# Substitutions in a minibinder against a PIN family toxin

The target was a putative toxin-antitoxin system toxin component of the PIN family, from unclassified Candidatus Saccharibacteria.

Target sequence: MANKSAKKLGTSQRKQWLEILAQGAIKSEAGNYRVLIDTNVWFSGILYGGKPEAVIRFCKQNYHIINSRYLIDELLSLLREHKTPYKWRNALEKLLNRMCVLVESSSLPEISRDPKDDPVIATAMAGSCNYIITGDEDLLILQNYKGISIISVADFLNLAPVKKYSKQ

Starting 71-residue minibinder: QASLSASDAFKILYNYLFGDKDDDDDDDDDFEDDEEDDEEEDPEERQWYARRLMIFIDDYDDFLAFLKDIR

Structure prediction before any mutation:
Amino acid sequence: MANKSAKKLGTSQRKQWLEILAQGAIKSEAGNYRVLIDTNVWFSGILYGGKPEAVIRFCKQNYHIINSRYLIDELLSLLREHKTPYKWRNALEKLLNRMCVLVESSSLPEISRDPKDDPVIATAMAGSCNYIITGDEDLLILQNYKGISIISVADFLNLAPVKKYSKQ
Amino acid sequence: QASLSASDAFKILYNYLFGDKDDDDDDDDDFEDDEEDDEEEDPEERQWYARRLMIFIDDYDDFLAFLKDIR
Repeated sequence: MANKSAKKLGTSQRKQWLEILAQGAIKSEAGNYRVLIDTNVWFSGILYGGKPEAVIRFCKQNYHIINSRYLIDELLSLLREHKTPYKWRNALEKLLNRMCVLVESSSLPEISRDPKDDPVIATAMAGSCNYIITGDEDLLILQNYKGISIISVADFLNLAPVKKYSKQ
Repeated sequence: QASLSASDAFKILYNYLFGDKDDDDDDDDDFEDDEEDDEEEDPEERQWYARRLMIFIDDYDDFLAFLKDIR
């Protein structure tokens, strides 16, 4: 969804970009939280921003984001159906491979509604995740699966201590 | 030390994404993708796509490493 007021990077916008790039988000190893961000959250955050983008940025800076080839391919397929440019998807794939910890889940036949066969659950289990962040009601209804907390974007942001709990 | 201009680095990304057909692909508009890509690739849309990628890059070193990864 192109911004009409930004036909090209103006001097002020370029300066903002340069400040963001120069400041950099330092990836933190503190906490050791391992999180899985569901495909719909990636899709929304990448294309539309908002709270899904905030989750992605927070997790990138503070936690280990777990992913798998299957889930990355699912996201790229959705973006292709959304008519995004090919080279852009290729670049995004390389970014995802760099920013995520890829786990090899056992190849699961997706022939069952058993939670252990769900690719999101399987990936989170293989990565020993603390959280699955999702908007999928079928996953959210589980609330917890074998020690993994399944939580909405909004509720996860309420847990993020830096912005919500910086008060005395 | 490495005083690579951020504007030059961004131009490298921009050119990779949109700048060149001979670098882009050799199959030239096979699936009518070029028809829709032409329409999606106006200057505002191109910059928007580039900015969406930048939100996931940590710093200049990460950006430069990423640029080496993309052809």

The target's site combined a hydrophobic surface, including Ile46, Pro85, Trp88, Ala91, Leu92 and Leu95, with the charged Glu53, Lys60, Lys94 and Arg98. The binder approached it with three helices, the first two joined by a long acidic loop.

All structures and binding changes here were computational predictions, not measurements. Each variant was made from, and compared with, the best binder so far, called the incumbent.

## Glu36Pro, Trp48Phe, Tyr49Phe and Arg51Tyr

The predicted effect was neutral, so the starting design remained the incumbent. Although the binder shifted, its second helix kept the same partners: Phe48 lay against target Leu47, and Phe49 against target Thr84, Pro85 and Trp88. The tyrosine hydroxyl therefore seemed dispensable. Binder positions 36 and 51 had no lasting contacts.

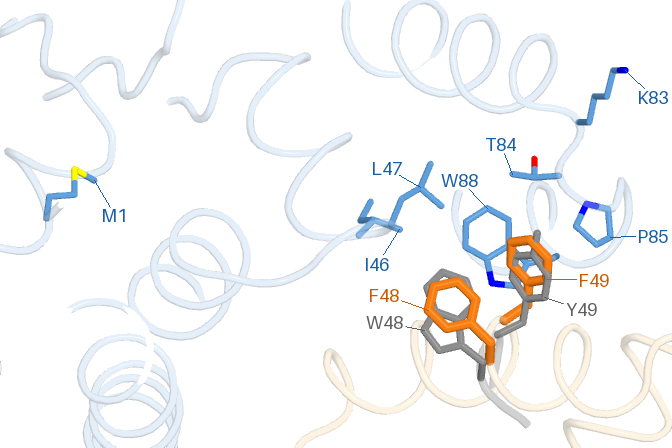
Tyr49Phe and Trp48Phe, with old side chains gray, new ones orange, and target residues including Leu47, Pro85 and Trp88 blue. Each close-up shows one of several predicted models, with close polar atoms joined by dashes; a bond that most other predictions lack is treated as absent in the text.

## Tyr16Arg, Asp23Tyr, Asp34Ser and Asp69Glu

This variant was predicted to boost binding and became the incumbent. In the binder's third helix, Glu69 kept the salt bridge to target Arg98 and also rested against Lys94 and Arg98, plausibly because glutamate reaches farther than aspartate. The binder shifted, its position 16 let go of target Lys87 and Asn90, and neither Tyr23 nor Ser34 engaged the target. No substitution could be credited alone.

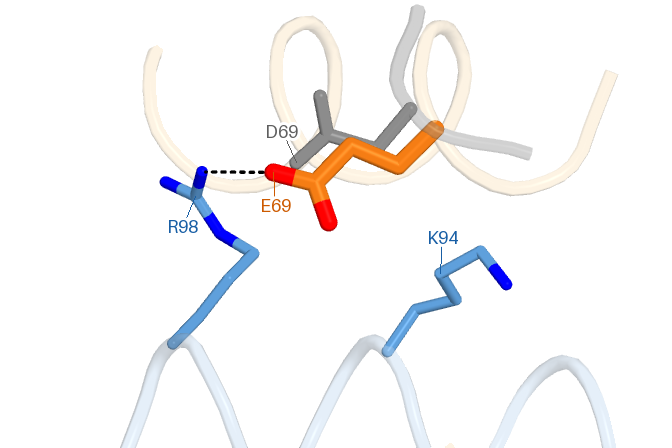
Asp69Glu beside target Lys94 and Arg98.

## Leu17Ser and Glu36Leu

The predicted effect was strongly negative. Leu17, in the binder's first helix, had leaned on target Trp88, whereas the small, polar serine found no partner. The binder moved, and its Phe18 lost target Pro85. Since binder position 36 was free before and after, losing the leucine was the likelier cause.

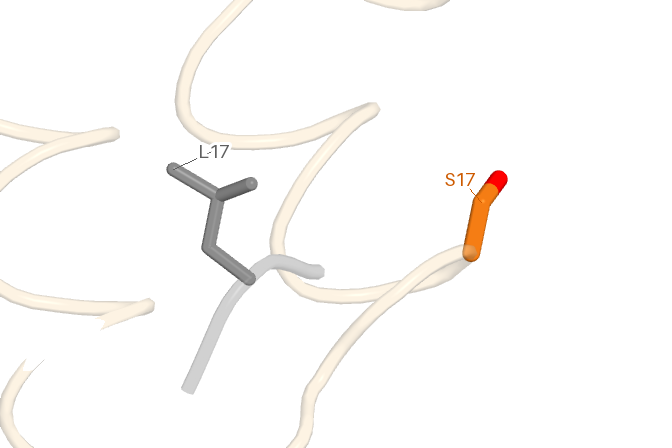
Leu17Ser, with the old binder overlaid on the new pose and no target residue near enough to draw.

## Ala6Arg, Lys21Glu, Glu36Ala and Glu41Met

Predicted binding hardly changed, and the incumbent stayed. Binder Met41 touched target Pro85 as glutamate had, suggesting that this loop contact did not need a charge. The other substituted positions made no steady contact.

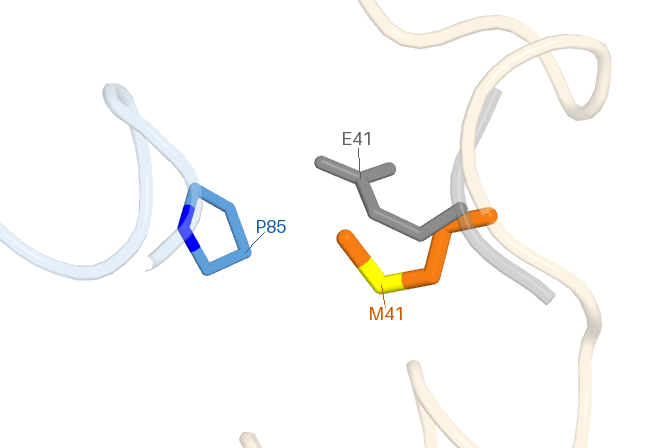
Glu41Met next to target Pro85.

## Asp29Tyr and Glu41Lys

This pair had a neutral predicted effect and was not kept. Binder Lys41 stayed against target Pro85 and added a hydrogen bond to the backbone of Lys83, while binder position 29 lost target Tyr86. The gain and loss may have cancelled, or both may have mattered little.

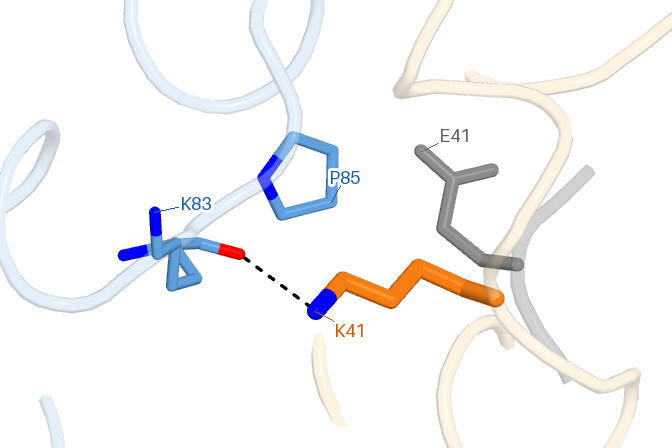
Glu41Lys near target Lys83 and Pro85, with the old binder overlaid on the new pose.

## Phe18Met, Arg52Glu and Glu69Asn

These substitutions were predicted to diminish binding sharply, and the complex could not be modelled reliably. Binder Arg52 had hydrogen-bonded to the backbone of target Gly45 and Ile46 and paired with Glu53. Glutamate cannot donate those bonds and would be expected to repel Glu53. Replacing binder Phe18 and Glu69, both interface residues, may have added to the damage.

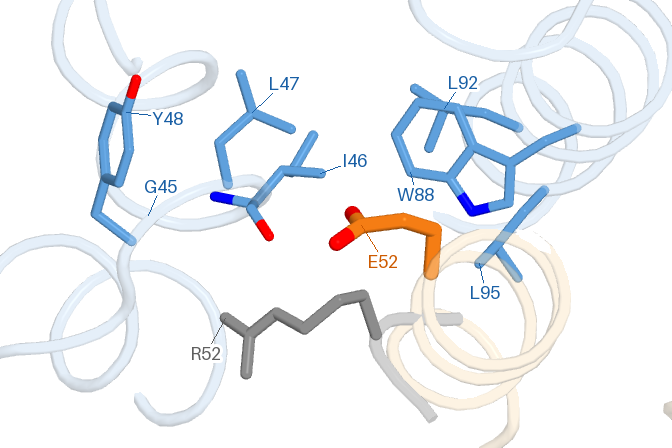
Arg52Glu overlaid on the earlier pose, near target Gly45, Ile46 and Trp88.

## Glu36Lys and Tyr49Thr

A large negative effect was predicted. Binder Thr49 retained the backbone hydrogen bond and contact with target Trp88 but no longer reached Thr84 or Pro85. With binder position 36 still unengaged, the likely explanation was that threonine was too short to cover this patch.

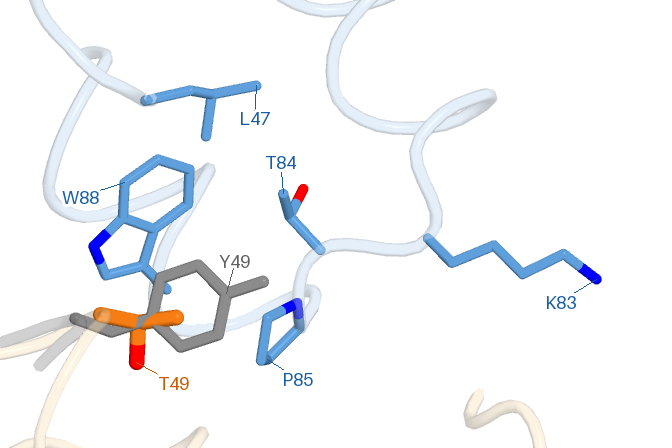
Tyr49Thr beside target Thr84, Pro85 and Trp88.

## Asp26Ile and Ile55Ala

The predicted effect was positive, and both substitutions were carried forward. In the binder's second helix, Ile55 had touched target Glu53, whereas Ala55 made a backbone hydrogen bond to target Arg57. A smaller side chain may have let the helix settle, but isoleucine had formed the same bond in earlier variants without benefit, so the contacts did not fully explain the gain. Binder Ile26 had no partner, and Glu69 lost its salt bridge to target Arg98.

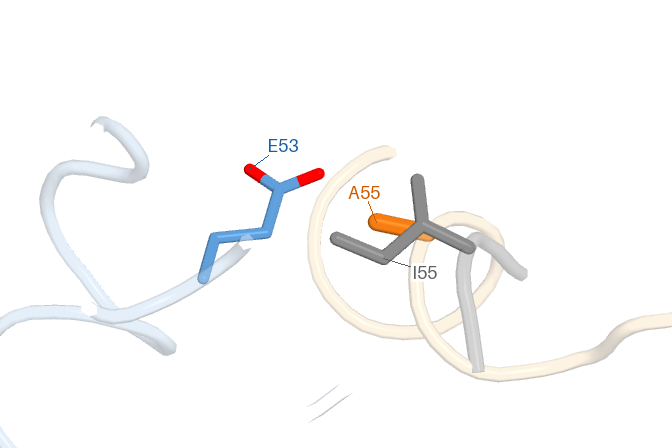
Ile55Ala next to target Glu53.

## Asp30Glu and Asp37Ile

Binding was predicted to stay about the same, leaving the incumbent in place. Both positions lay in the binder's acidic loop, and neither held onto the target before or after.

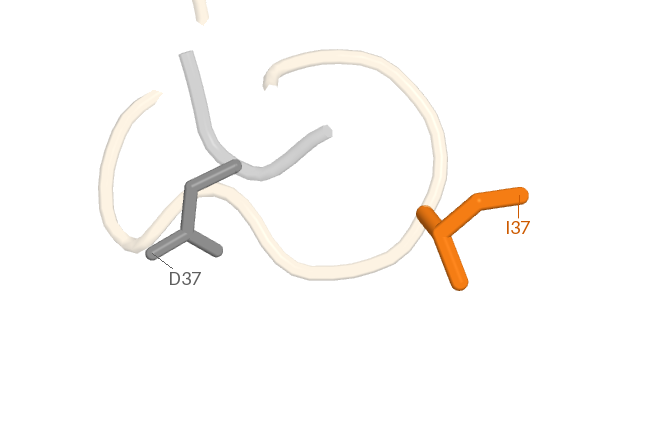
Asp37Ile, with the old binder overlaid on the new pose and no target residue within drawing range.

## Arg16His, Asp22Thr and Asp37Ile

This combination was predicted to diminish binding. Binder position 16 lost a glancing contact with target Lys87, binder Ile37 just brushed target Lys83, and binder position 22 remained free. Such marginal changes offered no clear explanation.

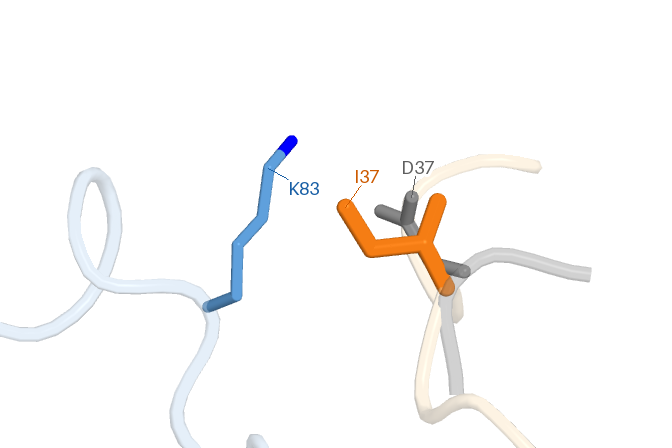
Asp37Ile near target Lys83.

## Asp24Tyr and Glu69Tyr

Here the predicted effect was negative. Binder Glu69 had lain against target Lys94 and Arg98, but tyrosine kept only Lys94. An acid probably suited these basic neighbours better than a neutral ring. Binder position 24 had no stable partner either way.

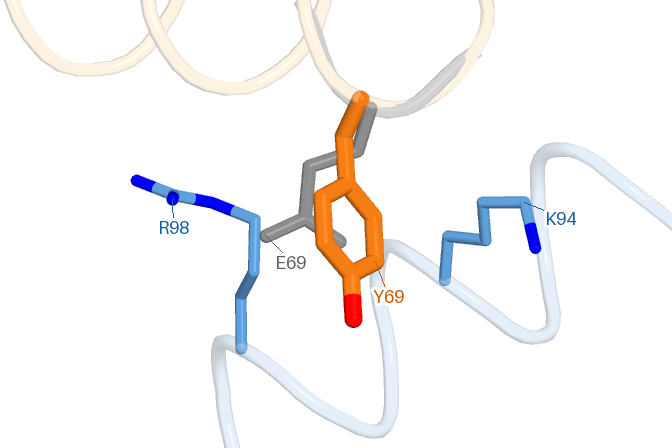
Glu69Tyr beside target Lys94 and Arg98.

## Leu17Arg, Glu41Val, Tyr49Lys and Asp58Ile

The variant was predicted to diminish binding greatly, and its placement was uncertain. Binder Leu17 and Tyr49 had both covered target Trp88, where burying charges would probably be costly. Isoleucine also could not replace the salt bridge and hydrogen bond from binder Asp58 to target Lys60 and Gln61.

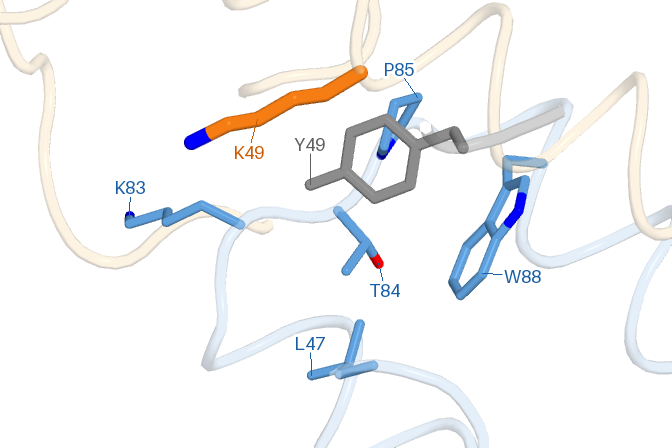
Tyr49Lys overlaid on the earlier pose, near target Thr84, Pro85 and Trp88.

## Phe18Ile, Asp38Asn, Glu41Gln and Phe66Leu

The prediction was strongly negative. Phe66, in the binder's third helix, had spanned target Ala91, Lys94, Leu95 and Arg98, while leucine reached only Lys94. Binder position 18 also lost target Pro85. Giving up both broad rings apparently outweighed a new hydrogen bond from binder Gln41 to the backbone of target Lys83.

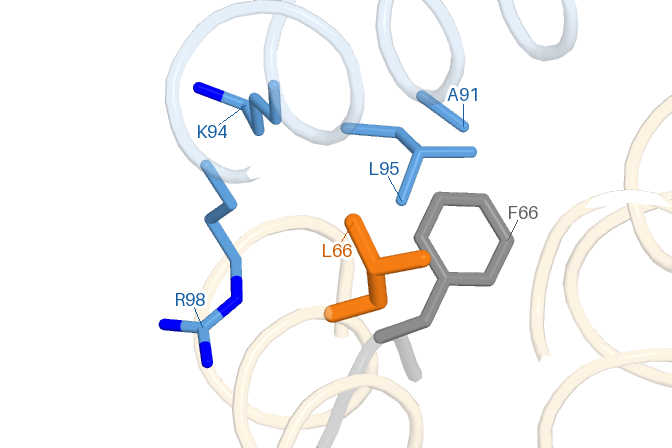
Phe66Leu among target Ala91, Lys94, Leu95 and Arg98.

## Leu53Tyr and Phe66Trp

Together these were predicted to diminish binding severely, and no dependable arrangement emerged. Binder Leu53 had nestled against target Trp88 and Leu92, where tyrosine's bulk and hydroxyl might fit poorly. Binder position 66 grew too, so this variant alone could not assign the blame.

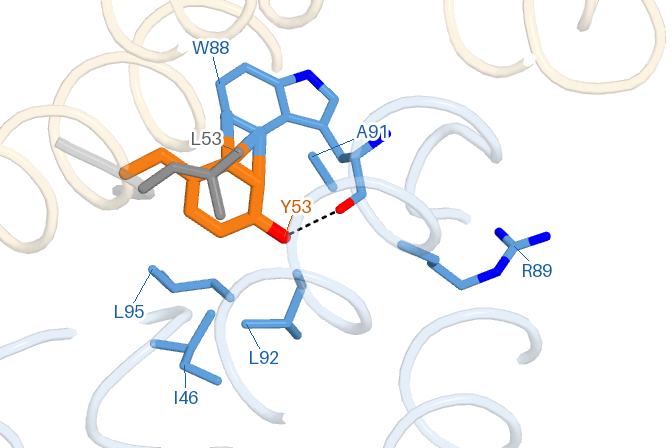
Leu53Tyr near target Trp88, Leu92 and Leu95.

## Tyr49Phe, Ala55Gly, Phe56Asp and Glu69Asn

The predicted effect was heavily negative, with no trustworthy model of the complex. Binder Phe56 had contacted target Ile46, Ile56 and Met99, as well as Glu53 and Arg57. Aspartate would remove that hydrophobic cover and put an acid near Glu53, making it a leading suspect. Glycine may also have loosened the binder's helix.

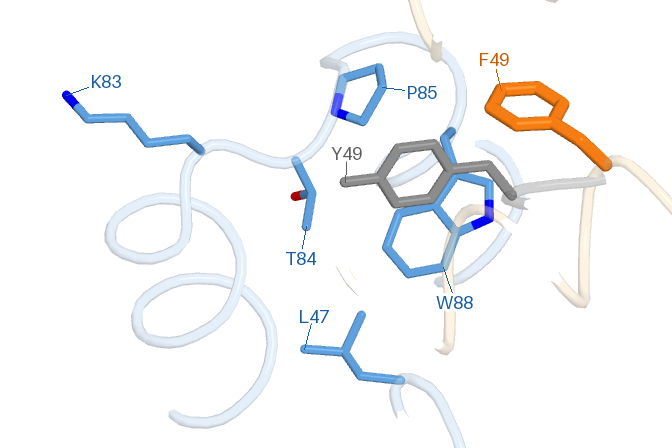
Tyr49Phe overlaid on the earlier pose, beside target Thr84, Pro85 and Trp88.

## Tyr49Leu, Asp62Glu and Phe66Trp

This set was predicted to boost binding and became the incumbent. Binder Trp66 kept phenylalanine's partners and added a hydrogen bond to the backbone of target Ala91, something an indole NH can donate. Its acceptance here pointed to Leu53Tyr as the earlier problem.

Binder Leu49 lost target Thr84 but, unlike threonine, still covered both Pro85 and Trp88. Binder Glu62 kept the salt bridge to target Lys60 and released Arg98, which paired again with binder Glu69. The individual contributions remained unresolved.

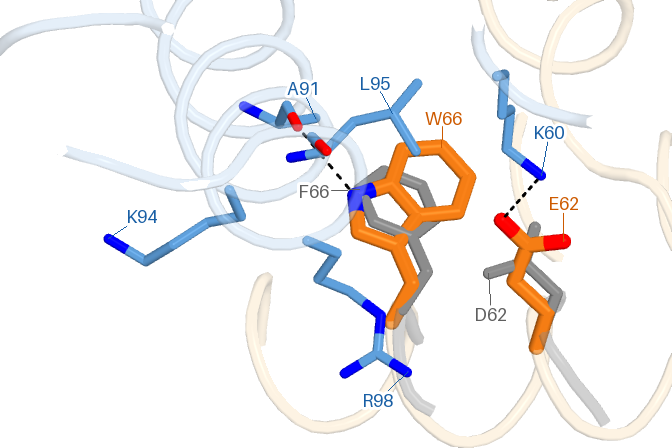
Phe66Trp and Asp62Glu with target Lys60, Ala91, Lys94, Leu95 and Arg98.

## Trp48Ala, Leu53Phe and Glu69Val

A strongly negative effect was predicted. Binder position 48 lost its hydrogen bond to the backbone of target Leu47, and binder position 69 lost target Arg98. Binder Phe53 touched more of the target than leucine had, adding Ala91 and Leu95, yet binder Trp66 lost its hydrogen bond. The extra contact may therefore have reflected crowding.

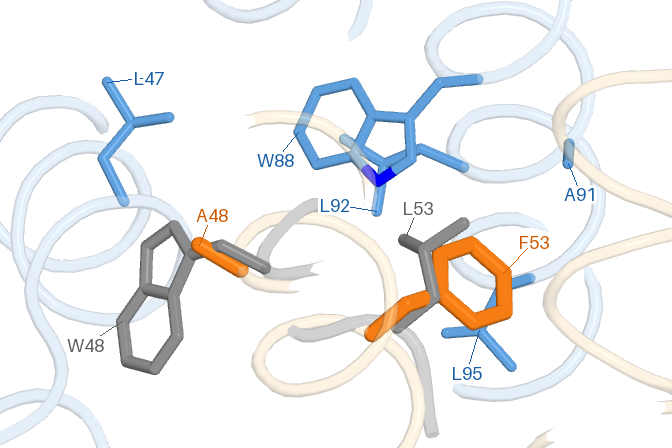
Leu53Phe and Trp48Ala near target Leu47, Trp88, Ala91 and Leu95.

## Leu17Ser, Glu35Tyr, Leu49Val and Phe56Tyr

These changes were predicted to diminish binding steeply, and the binder could not be placed with confidence. Leu17Ser had already accompanied a large loss. In addition, binder Val49 may have been too short to reach target Pro85, and binder Tyr56 would bring a hydroxyl into a largely hydrophobic patch.

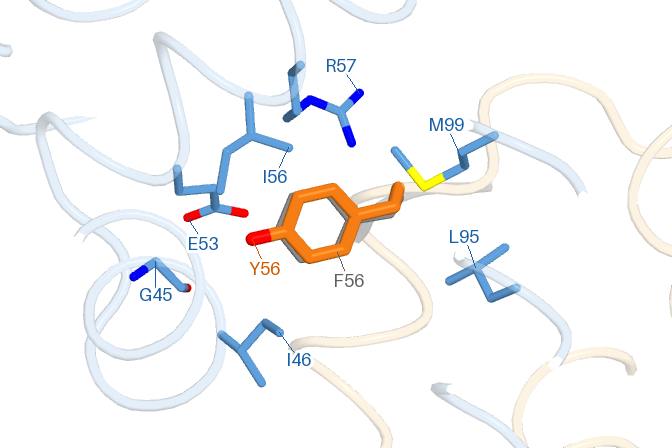
Phe56Tyr among target Ile46, Glu53, Ile56 and Met99.

## Glu62Asn, Glu69Lys and Ile70Val

The predicted effect was large and negative. The binder shifted, and its Lys69 lost contact with target Lys94 and Arg98, consistent with charge repulsion. Binder Asn62 traded the salt bridge with target Lys60 for a hydrogen bond to Arg98. Target Ala91 lost both its contact with binder position 70 and its hydrogen bond from binder Trp66.

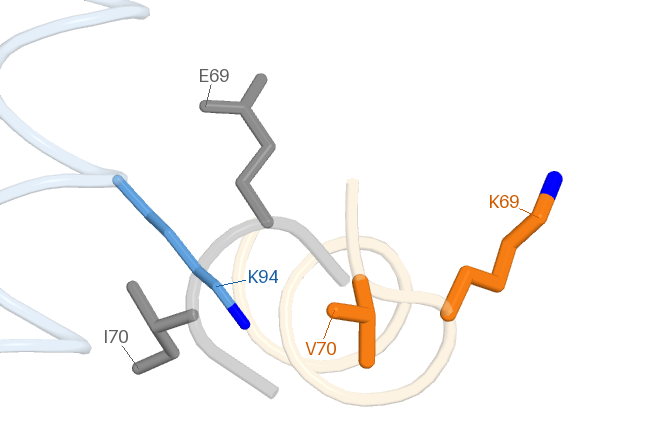
Ile70Val and Glu69Lys near target Lys94, with the old binder overlaid on the new pose.

## The final design and what the target favored

The best design carried Tyr16Arg, Asp23Tyr, Asp26Ile, Asp34Ser, Tyr49Leu, Ile55Ala, Asp62Glu, Phe66Trp and Asp69Glu. Its interface was modelled confidently, and it was predicted to bind far better than the start.

Final sequence: QASLSASDAFKILYNRLFGDKDYDDIDDDDFEDSEEDDEEEDPEERQWLARRLMAFIDDYDEFLAWLKEIR

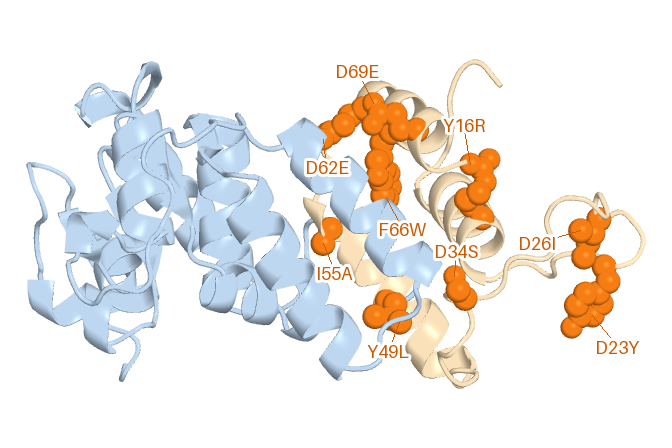
The final complex, with the target pale blue, the binder pale orange and the substituted side chains as orange spheres.

The predictions favored closely fitted hydrophobic side chains on the binder: Leu17 and Phe18 against target Trp88 and Pro85, leucine or an aromatic ring at 49 spanning both, Leu53 against target Trp88 and Leu92, and Phe56 against target Ile46, Ile56 and Met99. A large aromatic at binder position 66, tryptophan in the best design, worked alongside Ile70 over target Ala91, while alanine sufficed at binder position 55.

Around that core, they favored complementary polar groups: binder Arg52 for target Glu53 and the backbone of Gly45 and Ile46, binder Trp48 for the backbone of target Leu47, and acids at binder positions 58, 62 and 69 for target Lys60 and Arg98. Much of the long loop seemed tolerant of change.

Because substitutions came in groups, these preferences were inferences. On that basis, the predictions argued against shrinking or charging the binder's hydrophobic core, enlarging Leu53, reversing the charge of Arg52, or removing the acid at position 69.